# A nanobody against the helical face of a four-helix bundle

The nanobody covered a stretch of helical surface on a bacterial four-helix bundle protein, where leucines and alanines lay between charged residues, and reached onto a loop at the end of the chain. All structures and binding outcomes here were estimated by computation, and none was measured.

Target sequence: MSRDHRKLRVFVLADDLVTTIDTITQQFPVTERFGLQSQLRRAAVSVSCNIVEGSARRSTGEYLNFLNIAAGSASEARYLVELSCRLGFLREEA

Starting nanobody: QVQLVETGGGLVQTGGSLRLSCKASGRTSLIIEMGWFRQAPGKERDFVAKIGKNSGFKTYADSVKGRFTISRDNASNMVYLLMNNLKPEDTAVYYCAALDILSFLLYLEDPYAYWGQGTQVTVSS

Predicted starting complex, target first:
């Protein structure tokens, strides 16, 4: 029960991650459609998908294996967001 | 970096109402959730309410359900907490908090990484 609630919470946040990434990358230059936009969106979806797959597994060990895969994709996504900011593709709002 | 500033605290009698506001500034487009927490003297910080920035899903602590309402205005980067039927046990410093995608991606958990300085709410008998 408690573990199921935590898995749902993490999935809700991962879903919000994917929708947020989709929104903020819509303003990327068309030249990045198959570059940074595609890579960042793929990494974000990979986080969410691995959490979903891990949550469907019966054992804690299998769940943690998928979380490790999700963590790798999360590291990639975090780097690409930070890179996108440095390249001026993500604007800060007042 | 995200900065959060709370306003709207004050003194109110039992049964009264207050509306707290939280203004977010900085890299707000990366925020996925905002919430309110409170801390009474000598107690641990307690969750009060939270709202998803894109989804709009609202979650409340049991102790405030039916009395408090969280809402947002994404255009102004504002989150509000309307507190009705206030009781002395609601007396606390109320903190606005935010979770952004960078913080989520670092932990794959929901640690709120950004906090305001707090606003005092005092409910007298």
């Amino acid at each position: 029960m408690s573990r199921d609630h935590r898995k749902l919470r993490v999935f809700v946040l991962a879903d919000d991650l994917v929708t947020t990434i989709d929104t903020i990358t819509q303003q990327f230059p068309v030249t990045e459609r198959f570059g940074l936009q595609s890579q960042l969106r793929r990494a974000a979806v990979s986080v969410s998908c691995n959490i979903v797959e891990g949550s469907a597994r019966r054992s804690t060990g299998e769940y943690l294996n998928f979380l490790n895969i999700a963590a790798g994709s999360a590291s990639e996504a975090r780097y690409l967001v930070e890179l996108s900011c440095r390249l001026g593709f993500l604007r800060e709002e007042a | 970096q995200v900065q959060l500033v709370e306003t709207g605290g004050g003194l109110v009698q039992t049964g009264g109402s207050l509306r707290l506001s939280c203004k977010a500034s900085g890299r707000t487009s990366l925020i996925i959730e905002m919430g309110w927490f409170r801390q009474a003297p000598g107690k641990e910080r307690d969750f009060v309410a939270k709202i998803g920035k894109n989804s709009g899903f609202k979650t409340y602590a049991d102790s405030v359900k039916g009395r408090f309402t969280i809402s947002r205005d994404n255009a102004s980067n504002m989150v509000y907490l309307l507190m009705n039927n206030l009781k002395p046990e609601d007396t606390a410093v109320y903190y606005c908090a935010a979770l952004d995608i960078l913080s989520f991606l670092l932990y794959l958990e929901d640690p709120y990484a950004y906090w305001g300085q707090g606003t005092q709410v005092t409910v007298s008998s």

Numbering is sequential along each chain rather than by an antibody scheme. In the starting model, the binder's CDR3 lay across target L13, L17, A74, R78 and V81, CDR2 sat by target R9 and T20, and CDR1 extended to target E92 and E93. Each variant was made from the running best, initially this design, and compared with it.

## CDR2 and the middle of CDR3

In terms of predicted binding, N54V with I101T was a large step backward. At binder position 54, a hydrogen bond to target T20 gave way to packing on T19, T20 and T23. Binder I101 had rested against target L17, T20, I21 and V81, whereas threonine kept only L17. A smaller, polar residue probably suited that greasy patch poorly, though neither change was tested alone.

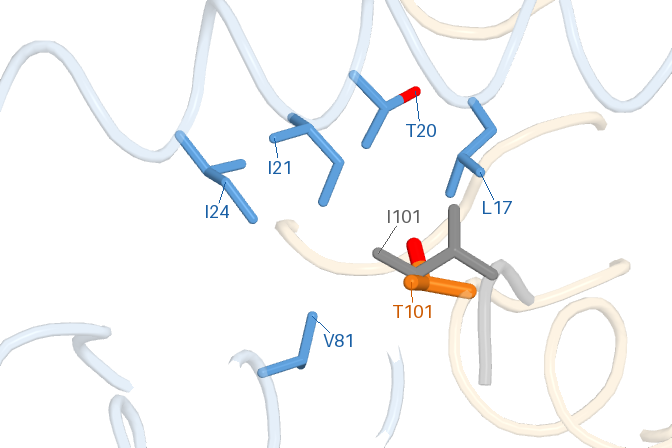
I101T near target L17, T20, I21 and V81, with the old side chain gray, the new one orange and target residues blue. These views use one predicted model apiece and draw its polar contacts as dashes; some don't hold up in repeat predictions, and the text doesn't count them.

What L102E and F104E produced was much weaker predicted binding. Binder L102 had lain on target R78 and V81, and F104 on L13, A14 and L17. The pose shifted, with E102 pairing with target R78 and E104 with R6 and R9. These salt bridges apparently could not repay the lost hydrophobic packing.

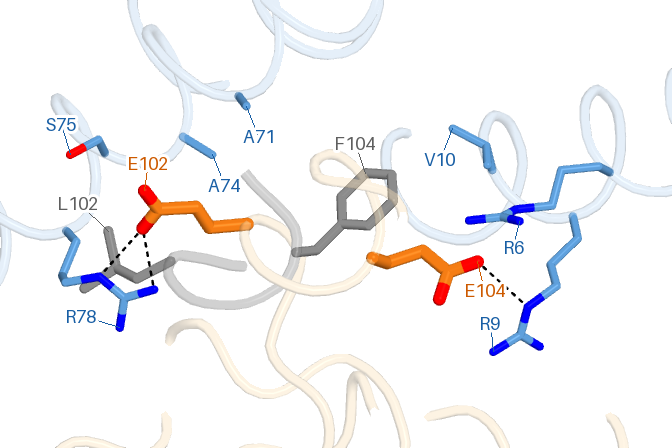
F104E and L102E near target R6, R9 and R78, with the old binder laid onto the new pose.

Computed affinity after L102F stood below that of the running best. The ring kept leucine's contacts with target R78 and V81 and added E82, but CDR1 lost contacts with target D16, C85 and E93. The extra bulk may have nudged the binder out of register.

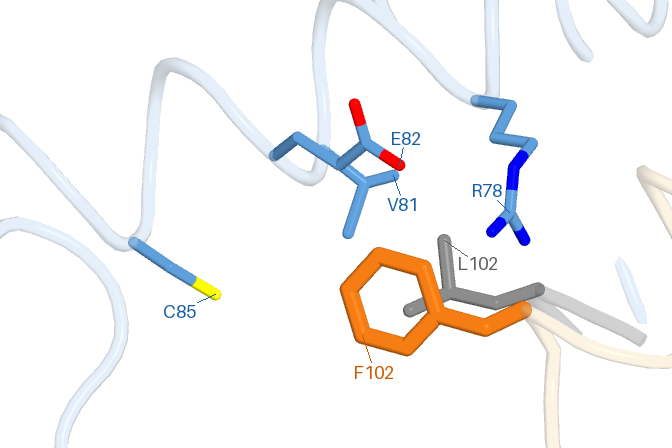
L102F beside target R78, V81, E82 and C85.

Introducing N54Q gave no real shift in predicted binding. The longer amide packed on target T20 instead of hydrogen-bonding to it, suggesting that this bond was dispensable. Asparagine stayed.

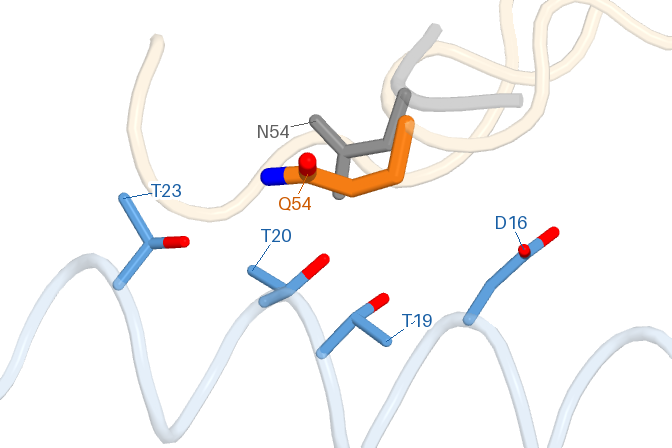
N54Q beside target D16, T19, T20 and T23.

The variant carrying G26A and F104E was predicted to be a far weaker binder. It could not be placed reliably on the target, so its contacts were unknown. The changes affected binder G26, whose backbone had bonded to target E93, and again put a charge where F104 had covered target L13, A14 and L17, a plausible liability.

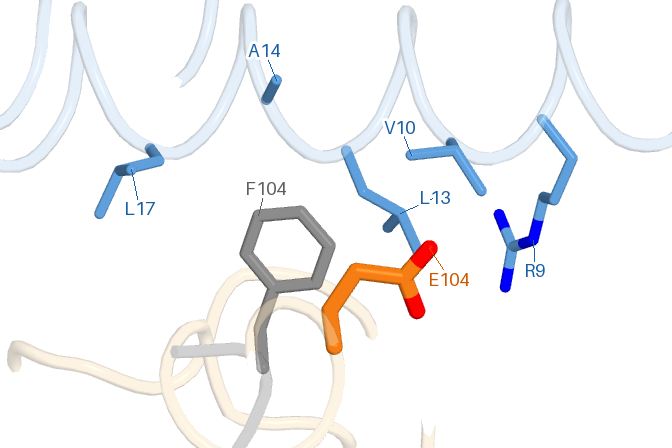
F104E near target L13, A14 and L17, with the variant laid onto the earlier design's pose.

## CDR3 along the helices

For modelled binding, L108I was a step backward. Binder L108 had nestled against target A70, A71 and A74, while isoleucine only grazed I51, L67 and A74. The two side chains are isomers, so shape was the likely cause: branching next to the backbone seemed to fit this alanine surface less well.

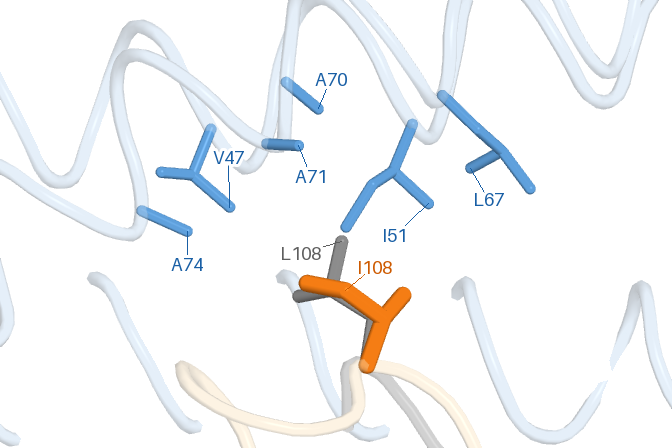
L108I near target I51, L67, A70, A71 and A74.

Together, L99F, S103D and L108V produced much weaker predicted binding. No dependable pose emerged. They had enlarged the binder residue on target L13, put a charge at a position skimming R78 and shortened the side chain on the alanines, and their effects could not be separated.

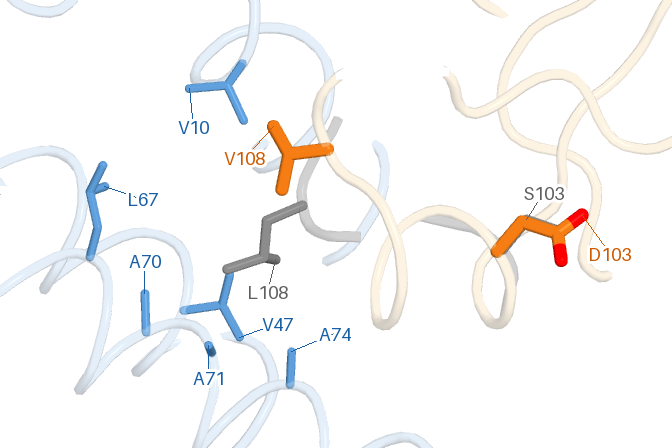
L108V and S103D, shown with target V10, L67, A70, A71 and A74.

With L99I, L102K and D110E, expected affinity stood below that of the running best. Binder I99 still met target L13, but K102 only brushed R78 and V81, where leucine had packed. Binder E110 touched target R9 without aspartate's salt bridge, and binder E33 lost its bridge to R9 too. Both looser packing and lost charge pairing could have contributed.

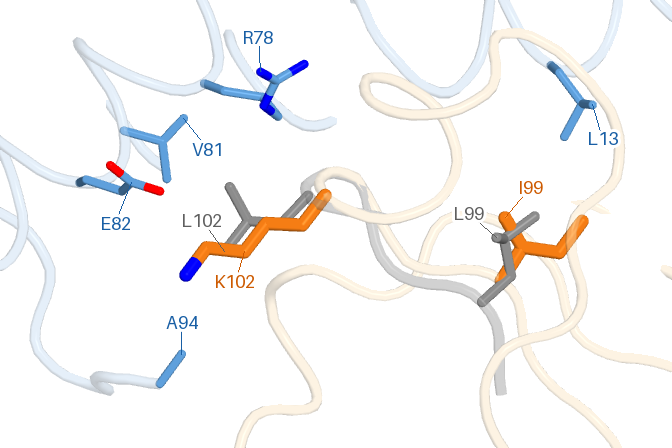
L102K and L99I near target L13, R78, V81 and E82.

Introducing L106D brought a steep decline in predicted binding. Binder L106 had lain against target R78, and aspartate, despite its complementary charge, made no lasting target contact. Arginine has a long hydrocarbon stem, and covering it appeared more useful here than offering an acid.

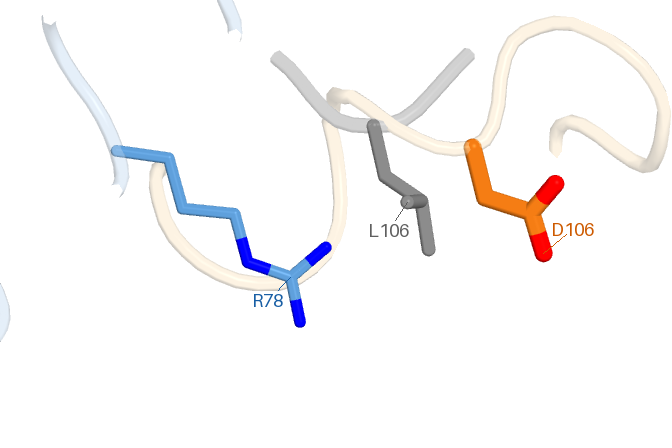
L106D beside target R78.

## CDR1 and the target's terminal loop

A variant combining G26K, T28R and E33W was modelled as a weaker binder. Binder R28 turned threonine's hydrogen bond to target E93 into a salt bridge, but K26 lost glycine's backbone bond to that residue. Binder W33 gave up the salt bridge to target R9 and scarcely reached L13. The new ion pair, on a probably mobile loop, seemed insufficient compensation.

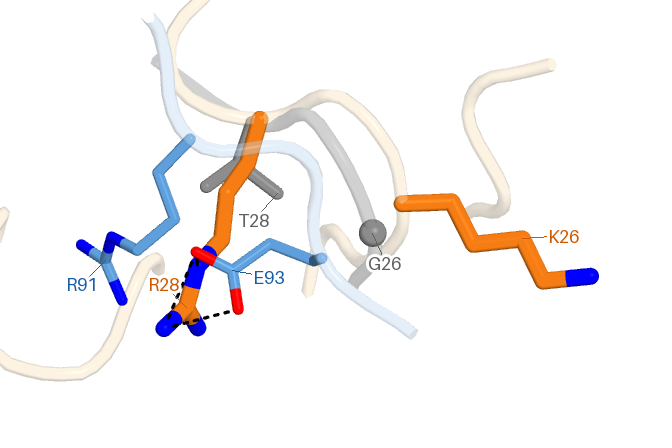
T28R and G26K near target R91 and E93.

In predicted binding, S29L, N54K and D110E amounted to a large step backward. Binder L29 packed on target I24 and V81, where serine had made only glancing contacts, and K54 traded the T20 hydrogen bond for packing on D16 and T19. However, binder E110 left target R9, and CDR1 lost its hydrogen bonds to E93. As before, glutamate failed to reproduce the salt bridge of D110.

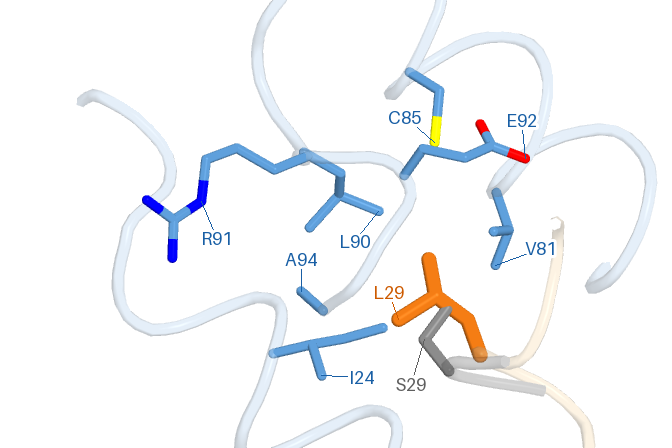
S29L near target I24, V81, C85 and L90, with the old binder laid onto the new pose.

What I32L produced was tighter predicted binding, and it became the running best. Leucine lay on target D16 and T20 just as isoleucine had, so the local contacts did not explain the gain. Elsewhere, binder L102 reached target E82 and binder L108 reached L67, perhaps because the whole nanobody settled more snugly.

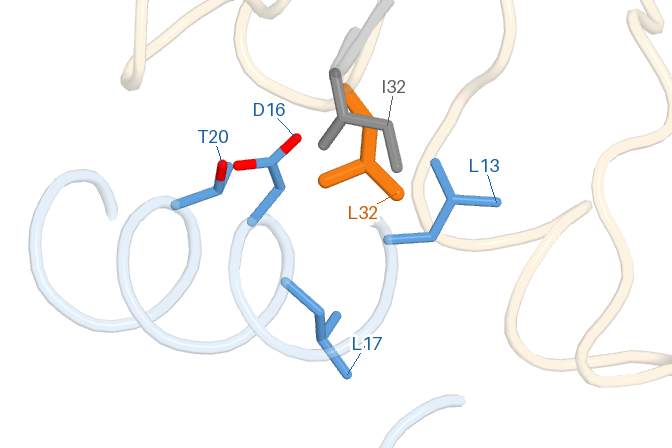
I32L beside target L13, D16, L17 and T20.

## The CDR3 leucines

Modelled affinity after G26N and L108A stood far below that of the running best. Binder N26 lost the backbone bond to target E93, and A108 lost all of leucine's packing on L67, A70, A71 and A74. Alanine was presumably too short to reach that surface, though the glycine change may have shared the cost.

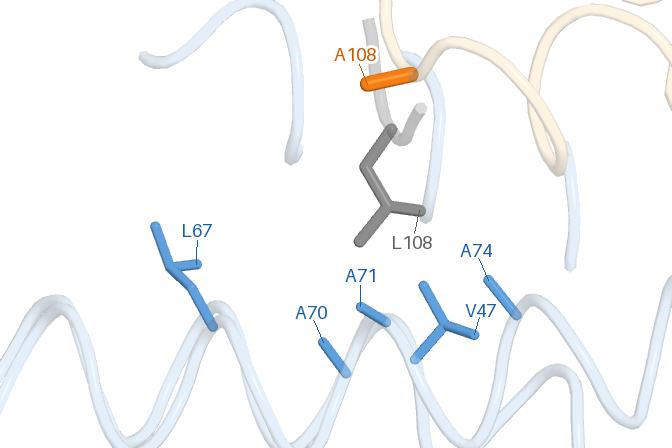
L108A near target L67, A70, A71 and A74.

Introducing L30E, N54L and L105K gave a sharp decline in predicted binding. Binder E30 only skimmed target V81, where leucine had packed, and L54 lay on T19 and T20 without a hydrogen bond. Binder L105 had spanned target L17, A74, A77 and R78, but lysine kept just a faint touch on the like-charged R78. Putting charges into nonpolar sites was the likeliest problem.

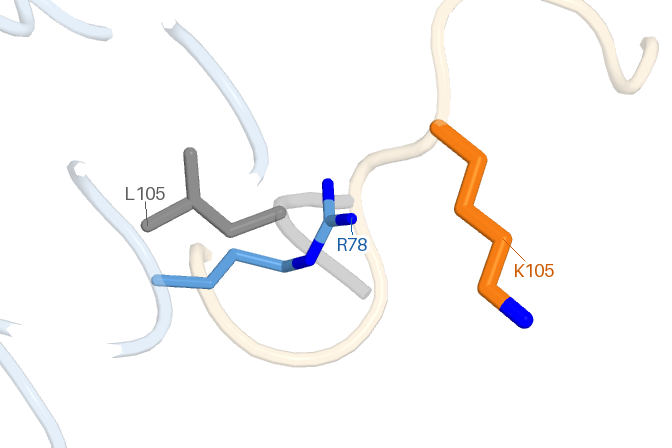
L105K beside target R78, with the old binder laid onto the new pose.

On its own, L99F was predicted to make a far weaker binder. Both leucine and phenylalanine packed on target L13, so the contacts offered no explanation. The ring may have crowded the base of CDR3, which would also fit the earlier variant containing it.

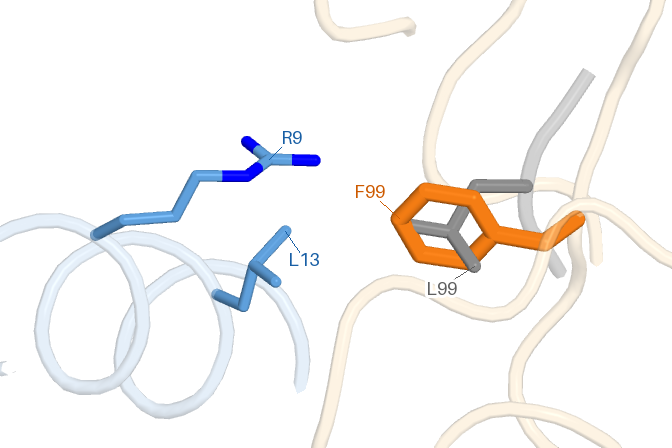
L99F beside target R9 and L13.

## CDR2 and the edges of the interface

In terms of computed binding, G52L, N54Q and E109G were an improvement, and all were carried forward. Binder L52 packed on target D16, where glycine had made no steady contact. Binder Q54 exchanged the T20 hydrogen bond for a backbone bond to D16 and lay across D16, T19 and T20. Position 109 barely met target L13 before or after. Broader coverage of this helix may have helped, but N54Q alone had been neutral, and no single change could be credited.

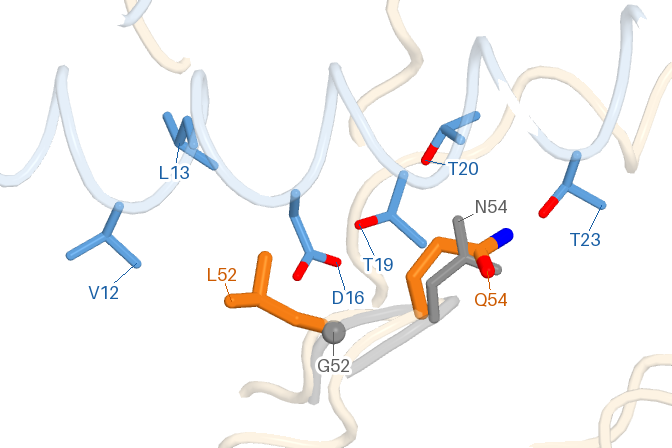
N54Q and G52L near target V12, D16, T19 and T20.

M34T left predicted binding essentially unaltered and was not kept. Neither side chain held a contact with the target, consistent with a position that usually faces into the nanobody's core.

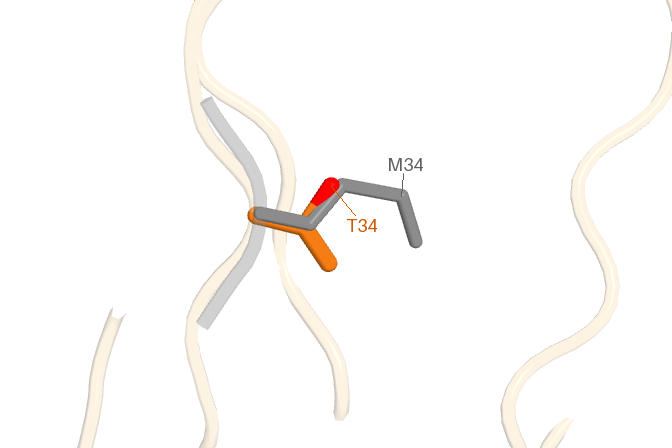
M34T, with no target residue close enough to be drawn.

Expected affinity after P111D and A113N stood above that of the running best, and both were retained. Neither binder position made steady contact with the target before or after, so the contacts did not account for this. Replacing proline might have let CDR3 adjust, but the changes were not tested separately.

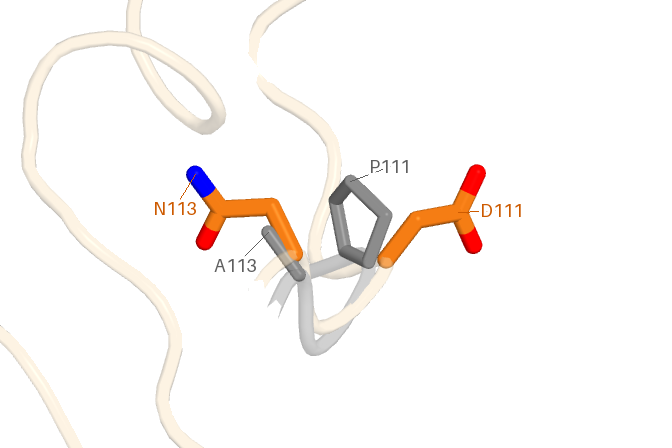
P111D and A113N, with no target residue close enough to be drawn.

Introducing T28R, Q54N and L108E brought a large decline in predicted binding. Binder R28 made hydrogen bonds to target E92 and E93, where threonine had by then only grazed E93, and N54 regained the T20 bond while packing less widely. Binder E108 lost leucine's packing on target L67, A70 and A74 and its backbone bond to R6. That loss probably dominated, given how other replacements of L108 had fared.

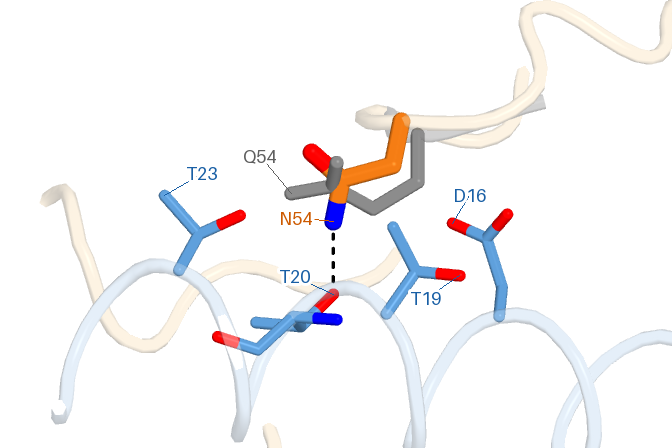
Q54N beside target D16, T19, T20 and T23.

## The assembled interface

The overall best design carried I32L, G52L, N54Q, E109G, P111D and A113N. It was predicted to bind far better than the start, with a confidently modelled interface.

Final nanobody: QVQLVETGGGLVQTGGSLRLSCKASGRTSLILEMGWFRQAPGKERDFVAKILKQSGFKTYADSVKGRFTISRDNASNMVYLLMNNLKPEDTAVYYCAALDILSFLLYLGDDYNYWGQGTQVTVSS

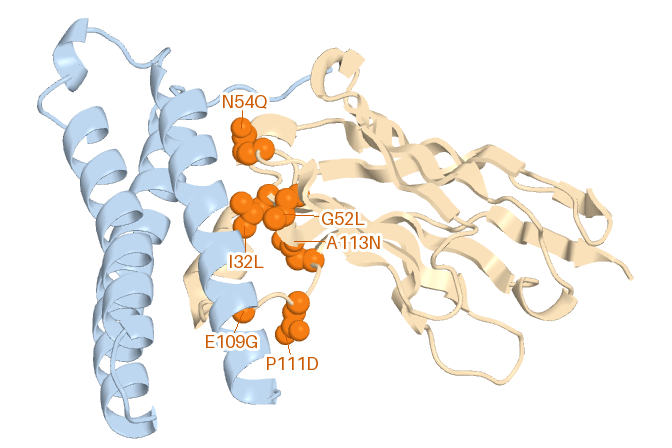
The whole final complex, with the target pale blue, the binder pale orange and side chains that differ from the start as orange spheres.

## What this target wants

The predictions favor a hydrophobic CDR3 laid across the helices: binder L99 on target L13, I101 and F104 around L17, L102, L105 and L106 against R78 and its neighbors, and L108 on L67, A70 and A74. Shape appears to matter as much as hydrophobicity, since leucine was preferred to phenylalanine at 99 and 102 and to isoleucine at 108.

Around that core, they favor leucine at binder position 32, and the combination of L52 and Q54 along the helix bearing target D16. The best model also kept binder E33 and D110 paired with target R9, D110 with R6, L30 on V81, and G26 and R27 against E93 and E92, although changes to these were either untested or made only in combination.

The predictions argue against shrinking the core side chains or swapping them for charges, even beside a target arginine. New salt bridges or hydrogen bonds at the rim never made up for lost packing.